How do you grip a surface where charged and oily groups sit side by side? On this DUF4174 domain-containing protein, a nanobody faces a loop rich in aspartate and lysine, flanked by isoleucines, methionines and aromatic rings. Covering the oily parts is generally rewarding, but each charge pulled out of water along the way needs a partner.

The target sequence: MWIALIMMVWAGQEAPSLQSRIERMIWKNRIVLVYAPEEESDLLRAQKDILTSQPAELTDRDIVVIECVKDRLSMKDQGYLIRQFQSKPEAFGVWLIGKDGDLKLQSEHPVSMDKLMGLIDSMPMRRAEMKRHN

The starting nanobody, numbered sequentially rather than by an antibody scheme: QVQLVESGGGLVQAGGSLRLSCAASRSLGGPYRMGWYRQAPGKQRELVADIGSSGITLYADSVKGRFTIARDNAKNTAYLQMNSLKPEDTAVYYCNARGGDIVPFDLWGQGTQVTVSS

Computed backbone of the complex, before any changes:
Amino acid sequence: MWIALIMMVWAGQEAPSLQSRIERMIWKNRIVLVYAPEEESDLLRAQKDILTSQPAELTDRDIVVIECVKDRLSMKDQGYLIRQFQSKPEAFGVWLIGKDGDLKLQSEHPVSMDKLMGLIDSMPMRRAEMKRHN
Amino acid sequence: QVQLVESGGGLVQAGGSLRLSCAASRSLGGPYRMGWYRQAPGKQRELVADIGSSGITLYADSVKGRFTIARDNAKNTAYLQMNSLKPEDTAVYYCNARGGDIVPFDLWGQGTQVTVSS
């Protein structure tokens, strides 16, 4: 009954747009958005390896990773990436979006975990979060 | 002291349009989200729409497709275009500017009445 309603809603609807997913995360999550033109991109693989190397660090900072590959994106989502993030369709990209919905970092090369965590940890909102644990 | 200056409210018939504007009196020193919450009598204040410095928007489900938020960063001003207004849109609309990651702040305007008559 309840399970059937949940499965029917999720199974019977298209996946939320990239824009809608990001909107739902404002004030809740940080986002690492990763784009590649191809599934077999060496740069995509390198970035994924970096991000999966320390999963506790991502969880501790409320980070959601969104992977985008050109051929898996709708035309609407491709357009959104170009307009909002100035994505180059044939180039790798990685972006950090803060909980305030603002773009904090953009790179055409994989970004180290140390650089991501260091940038996030320097922000007043992150420092306030850490005080709540202590 | 930074103030949020609101304008554009009033009385309109159902199906009509209004445009709200909200200007910060000076630069706020970092990225922030700017937008509107509304409060009808006896109800909790609810988000209507906001927009970040990078242009990422957020809309309440009840206003999607009818309201459009835009922003002019050079003027520290946001605009809310409200189309196809309904009586249930009647409320006091409060401008809000909220920083966070770089410079934390949470500023509120005085509110502007929007009344939609049937």

All structures and outcomes here are computed, and none has been measured at the bench. Each mutant is compared with its parent, the best design so far, and mutations are always in the nanobody.

Is there room for a methyl group in CDR3? G100A replaces a glycine that only brushes target Met125. Computed binding goes down, and the mutant has no reliable pose. The loop may need the backbone freedom of glycine.

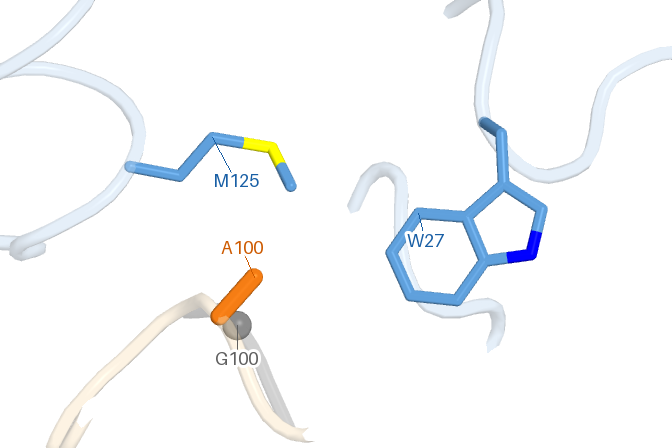
G100A near target Trp27 and Met125, with the old side chain gray, the new one orange and target residues blue. Throughout, dashed lines are the polar contacts of just the one model drawn; the text goes by what most predictions agree on, which may be fewer bonds.

What does S53N/I56G do to CDR2? Ser53 grazes target Asp102, while Ile56 rests against target Ile22 and Gln84. The mutant ranks far worse and cannot be placed with confidence. Losing the isoleucine's hydrophobic contact is a plausible cause, though either mutation could contribute.

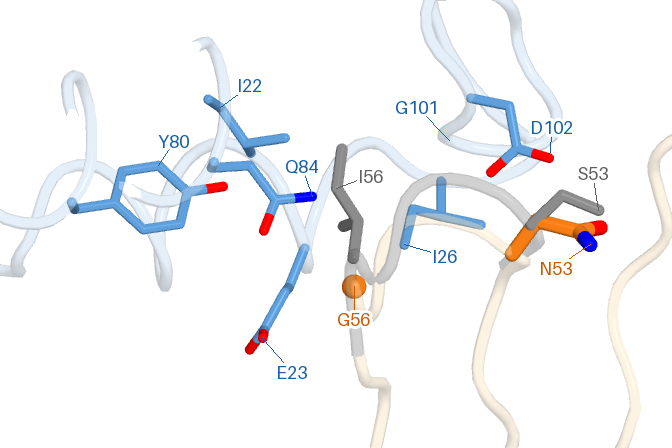
S53N/I56G with target Ile22, Gln84 and Asp102.

Can an arginine move from CDR1 to CDR3, as in R33S/I102R? Arg33 lies against target Ile26, Trp27 and Asp100 and hydrogen-bonds to the Asp100 backbone; Ile102 skims target Lys104, Met123 and Pro124. Predicted binding falls sharply, leaving no clear pose. Arg33 has more to lose, but the pair cannot settle the blame.

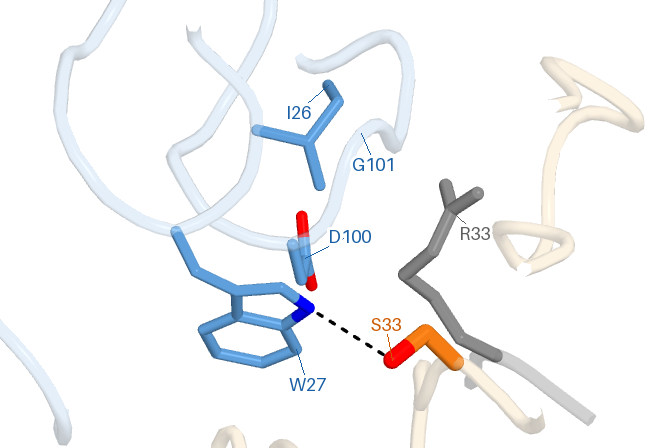
R33S with target Ile26, Trp27 and Asp100.

Would lysine serve at position 33? R33K keeps a positive charge where the arginine meets target Ile26, Trp27 and Asp100. It ranks far worse, with no dependable placement. Charge alone seems insufficient, and arginine's flat, hydrogen-bonding guanidinium group probably matters.

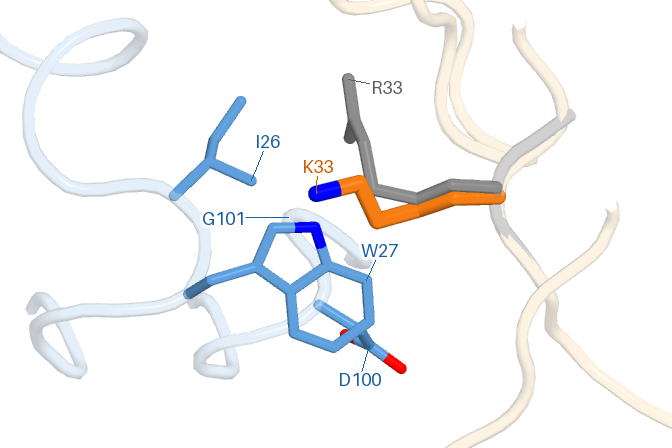
R33K overlaid on the parent's pose, with target Ile26, Trp27 and Asp100.

What about Arg98, which also leans on target Trp27? R98G removes its side chain and is predicted to diminish binding greatly. No convincing complex emerges, suggesting that this cover for the indole ring is an important support.

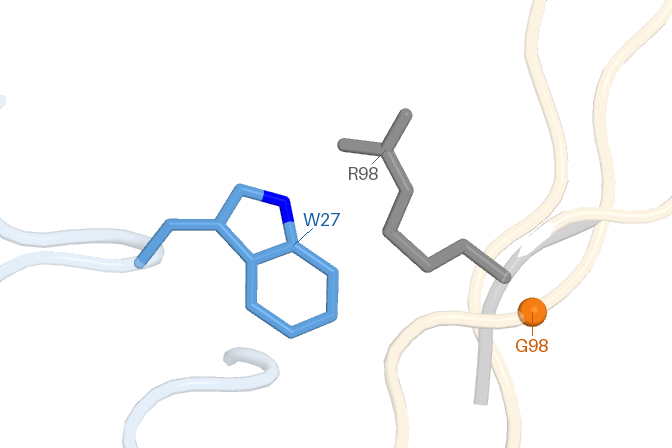
R98G overlaid on the parent's pose, beside target Trp27.

How does CDR3 respond to G99Y/I102M? Gly99 has only glancing contact with target Trp27, as Ile102 does with target Lys104, Met123 and Pro124. Computed binding drops steeply and the pose is uncertain. Tyrosine may crowd or reshape the loop, although methionine's share is unknown.

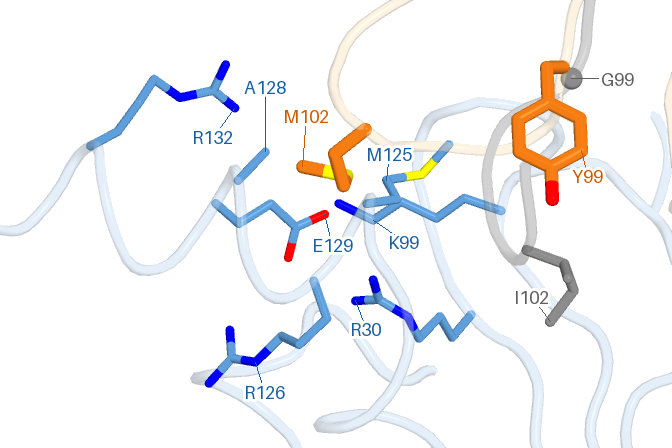
G99Y/I102M overlaid on the parent's pose, with target Arg30, Lys99 and Met125.

Can CDR2 take larger residues? G55Q/I56Y replaces a glycine that grazes target Gln84 and the isoleucine against target Ile22 and Gln84. The pair ranks far worse, without a trustworthy pose. Added bulk could be responsible, but this mutant cannot say which mutation matters.

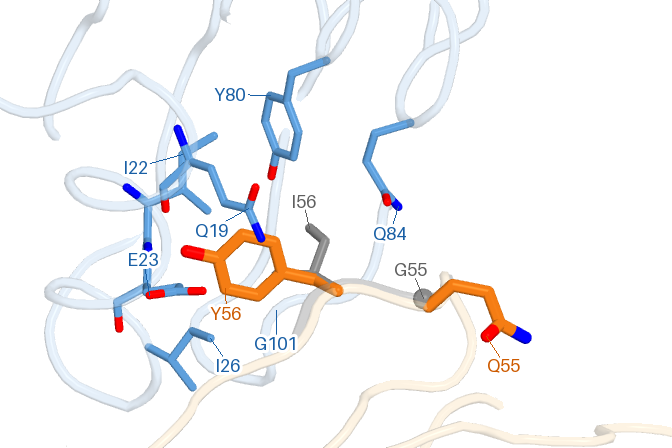
G55Q/I56Y overlaid on the parent's pose, with target Ile22, Tyr80 and Gln84.

What happens with P31R/Y59H? Pro31 sits against target Asp102, and Tyr59 just reaches target Glu23. Predicted binding declines, and no pose is well defined. Losing proline's rigidity may outweigh any attraction between arginine and aspartate, but the two mutations are not tested apart.

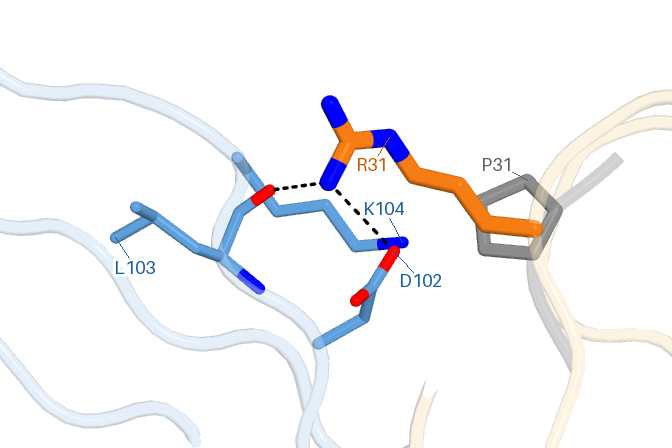
P31R with target Asp102, Leu103 and Lys104.

And I56Y alone? An aromatic ring replaces the branched side chain touching target Ile22 and Gln84. The mutant ranks far worse, its placement unresolved. Tyrosine is probably too bulky and rigid here, which would be enough to explain the earlier result with G55Q/I56Y.

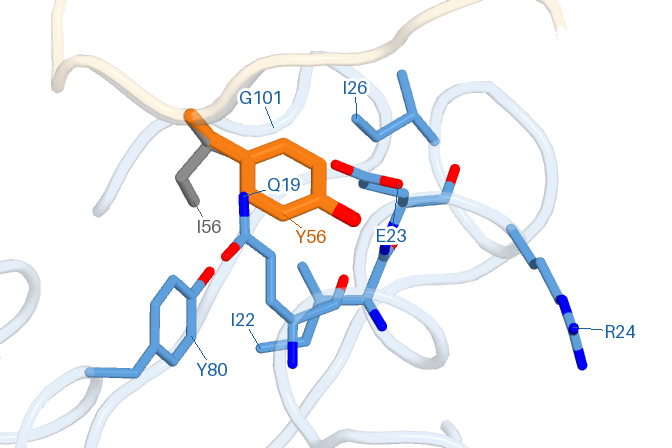
I56Y overlaid on the parent's pose, with target Ile22, Glu23 and Ile26.

What does D101E/I102N change? Asp101 touches target Met123 and forms a salt bridge with target Lys104, but also presses against the like charge of target Asp100. Ile102 makes only faint contacts. The pair is predicted to boost binding and becomes the parent.

Glu101 now forms a salt bridge with target Arg30 and nestles among the target's Gly98, Lys99, Lys104, Met123 and Met125. It hydrogen-bonds to the Lys99 backbone, while its own backbone bonds to target Asp100 and the Met125 backbone. Asn102 hydrogen-bonds to target Lys104, though the nanobody's Thr57 loses its bond to target Gln19. The longer acid may ease repulsion, but the gain belongs to the pair.

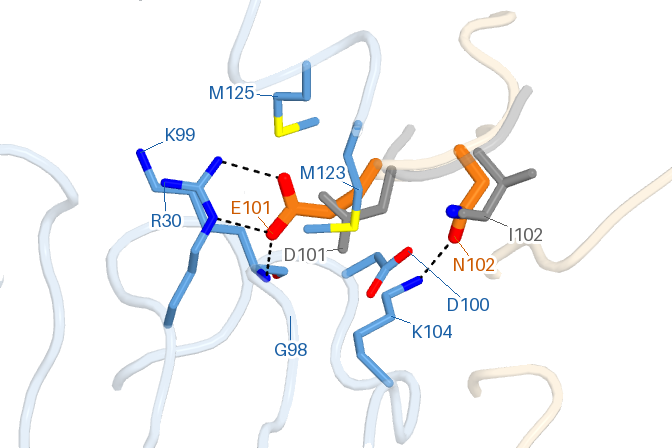
D101E/I102N with target Arg30, Lys99, Asp100, Lys104 and Met125.

Does G55R matter, when Gly55 scarcely meets target Gln84? Computed binding goes up, and the mutation is kept. Arg55 finds no lasting partner on the target, so the contacts do not explain the gain.

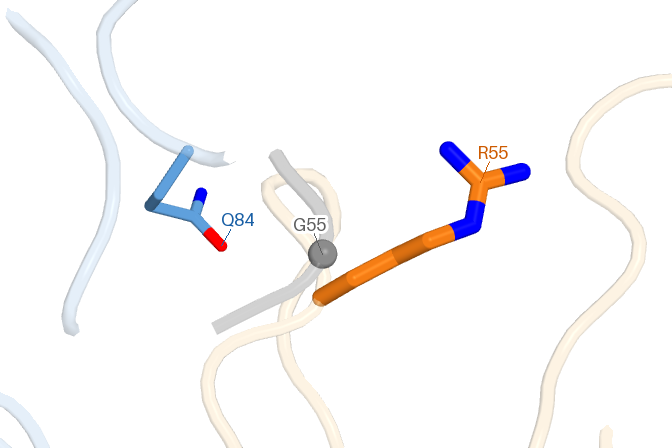
G55R near target Gln84.

What if two polar residues turn into leucines, as in T57L/E101L? In this parent, Thr57 hydrogen-bonds to target Glu23, and Glu101 holds its salt bridge to target Arg30 amid several hydrogen bonds. The mutant ranks far worse and settles into no credible pose. Leucine's side chain can replace none of these polar links, which probably explains the drop, though the cost of each mutation is unknown.

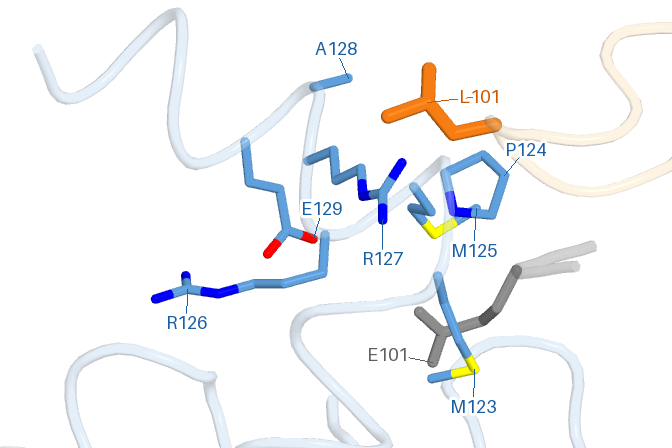
E101L overlaid on the parent's pose, with target Met123, Pro124 and Met125.

How does S53E fare, replacing a serine at the edge of target Asp102? It ranks worse. Glu53 makes no stable contact, and neighboring Ser54 loses its hydrogen bond to the backbone of target Leu103. Repulsion between the acids may nudge the loop.

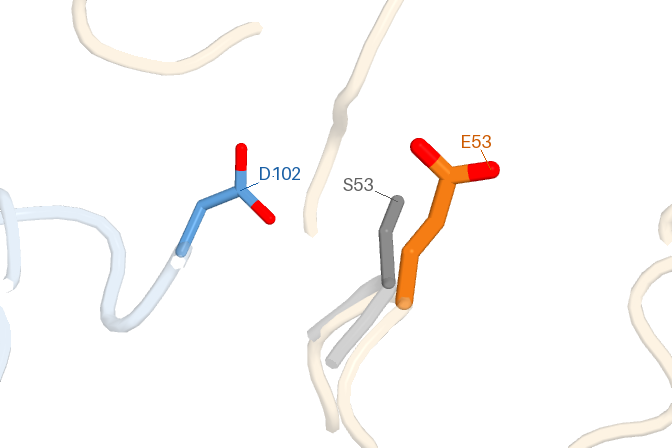
S53E near target Asp102.

Could a flexible side chain stand in for Ile56, which in this parent rests on target Ile22? I56M is predicted to diminish binding. Methionine reaches more of the target, touching Ile22, Ile26, Gln84 and Gly101, yet the bond from the nanobody's Ser54 to target Leu103 again disappears. Isoleucine's compact shape may suit the spot better than extra reach.

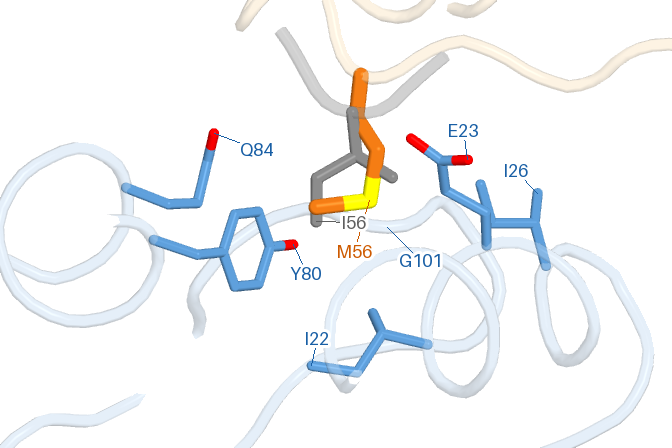
I56M with target Ile22, Ile26, Gln84 and Gly101.

What comes of trading a hydroxyl for a ring with S54F? Ser54 hydrogen-bonds to target Asp102 and the Leu103 backbone, and its own backbone bonds to target Gln84. Computed binding goes up sharply, making this mutant the parent.

Phe54 keeps the backbone bond and lies against the target's Gln84, Phe85, Ile97, Asp102 and Leu103. The ring appears to fill a largely hydrophobic patch that serine is too small to cover, and burying it probably more than repays the lost hydrogen bonds.

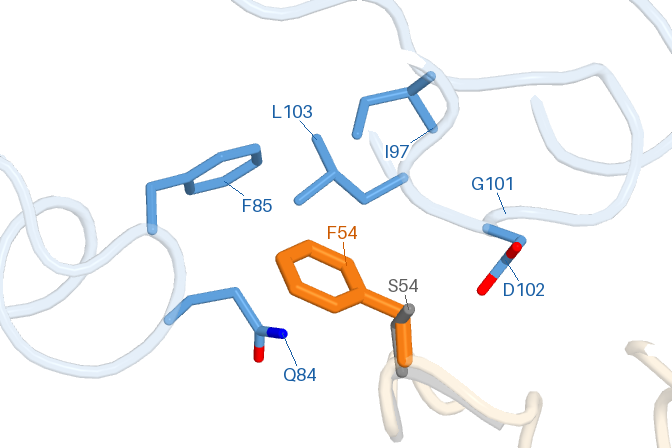
S54F with target Gln84, Phe85, Ile97 and Leu103.

How does position 57 take a charge? T57D replaces the threonine that hydrogen-bonds to target Glu23. The mutation is predicted to diminish binding substantially. Asp57 loses that bond and only skirts Glu23, likely because a hydrogen-bond donor has become an acid facing another acid.

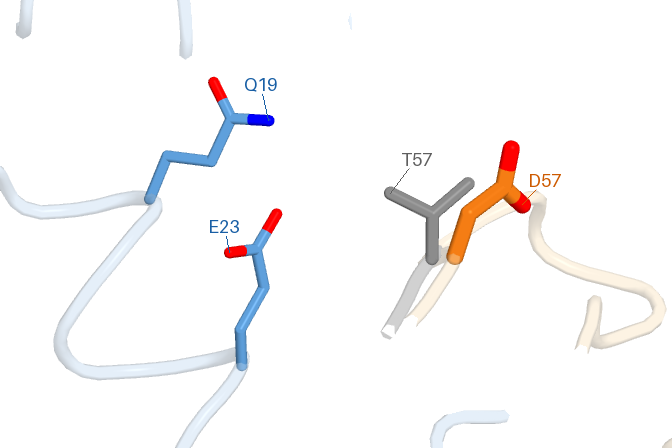
T57D with target Gln19 and Glu23.

What does F54S/E101D do, restoring two starting residues while Arg55 and Asn102 stay? Phe54 covers the patch around target Phe85, and Glu101 pairs with target Arg30. The mutant ranks far worse.

Ser54 regains its hydrogen bonds but gives up the ring's packing, and the nanobody's Ile56 loses contact with target Gly101. Asp101 keeps the salt bridge to target Arg30, yet again sits close to the negative charge of target Asp100. Given the result for S54F alone, the missing ring probably accounts for much of the loss, and repulsion may add to it.

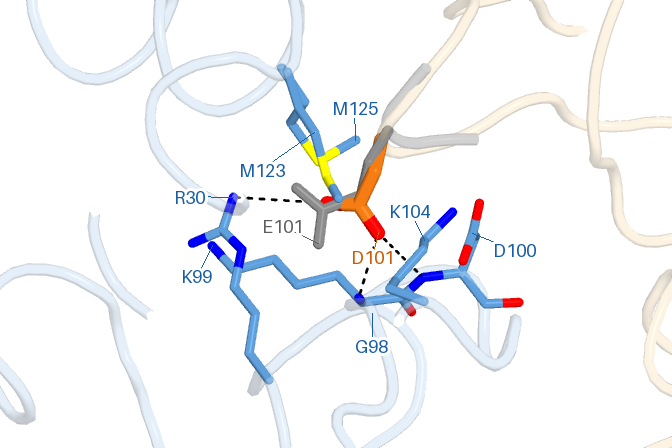
E101D with target Arg30, Lys99, Asp100 and Lys104.

The best design overall therefore carries S54F/G55R/D101E/I102N. It ranks far better than the starting nanobody, and its interface is predicted with confidence.

Its sequence: QVQLVESGGGLVQAGGSLRLSCAASRSLGGPYRMGWYRQAPGKQRELVADIGSFRITLYADSVKGRFTIARDNAKNTAYLQMNSLKPEDTAVYYCNARGGENVPFDLWGQGTQVTVSS

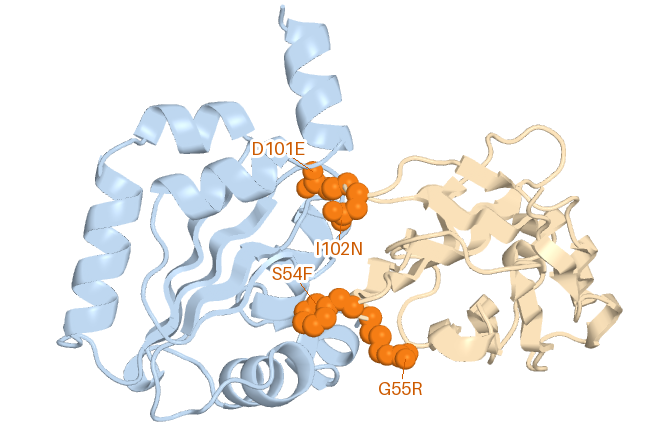
The final complex, with the target pale blue, the nanobody pale orange and the side chains that differ from the start as orange spheres.

So what does this target want from a binder? In CDR2, the predictions favor an aromatic ring at 54 against target Phe85, Ile97 and Leu103, a compact, branched hydrophobic residue at 56 on target Ile22, and a neutral hydrogen-bond donor at 57 for target Glu23. Arginine at 55 is favored too, for reasons the contacts leave open. Around target Trp27, they favor arginines at 33 and 98, and lysine is no substitute at 33. Further along CDR3, the preferred combination is glutamate at 101, reaching target Arg30, with asparagine at 102 bonding to target Lys104.

The predictions argue against acids at 53 and 57, where the target already presents acids, against tyrosine or methionine at 56, and against enlarging Gly100. Changing the nanobody's Pro31 or Gly99, or making position 101 oily, also looks risky, though that evidence comes only from double mutants.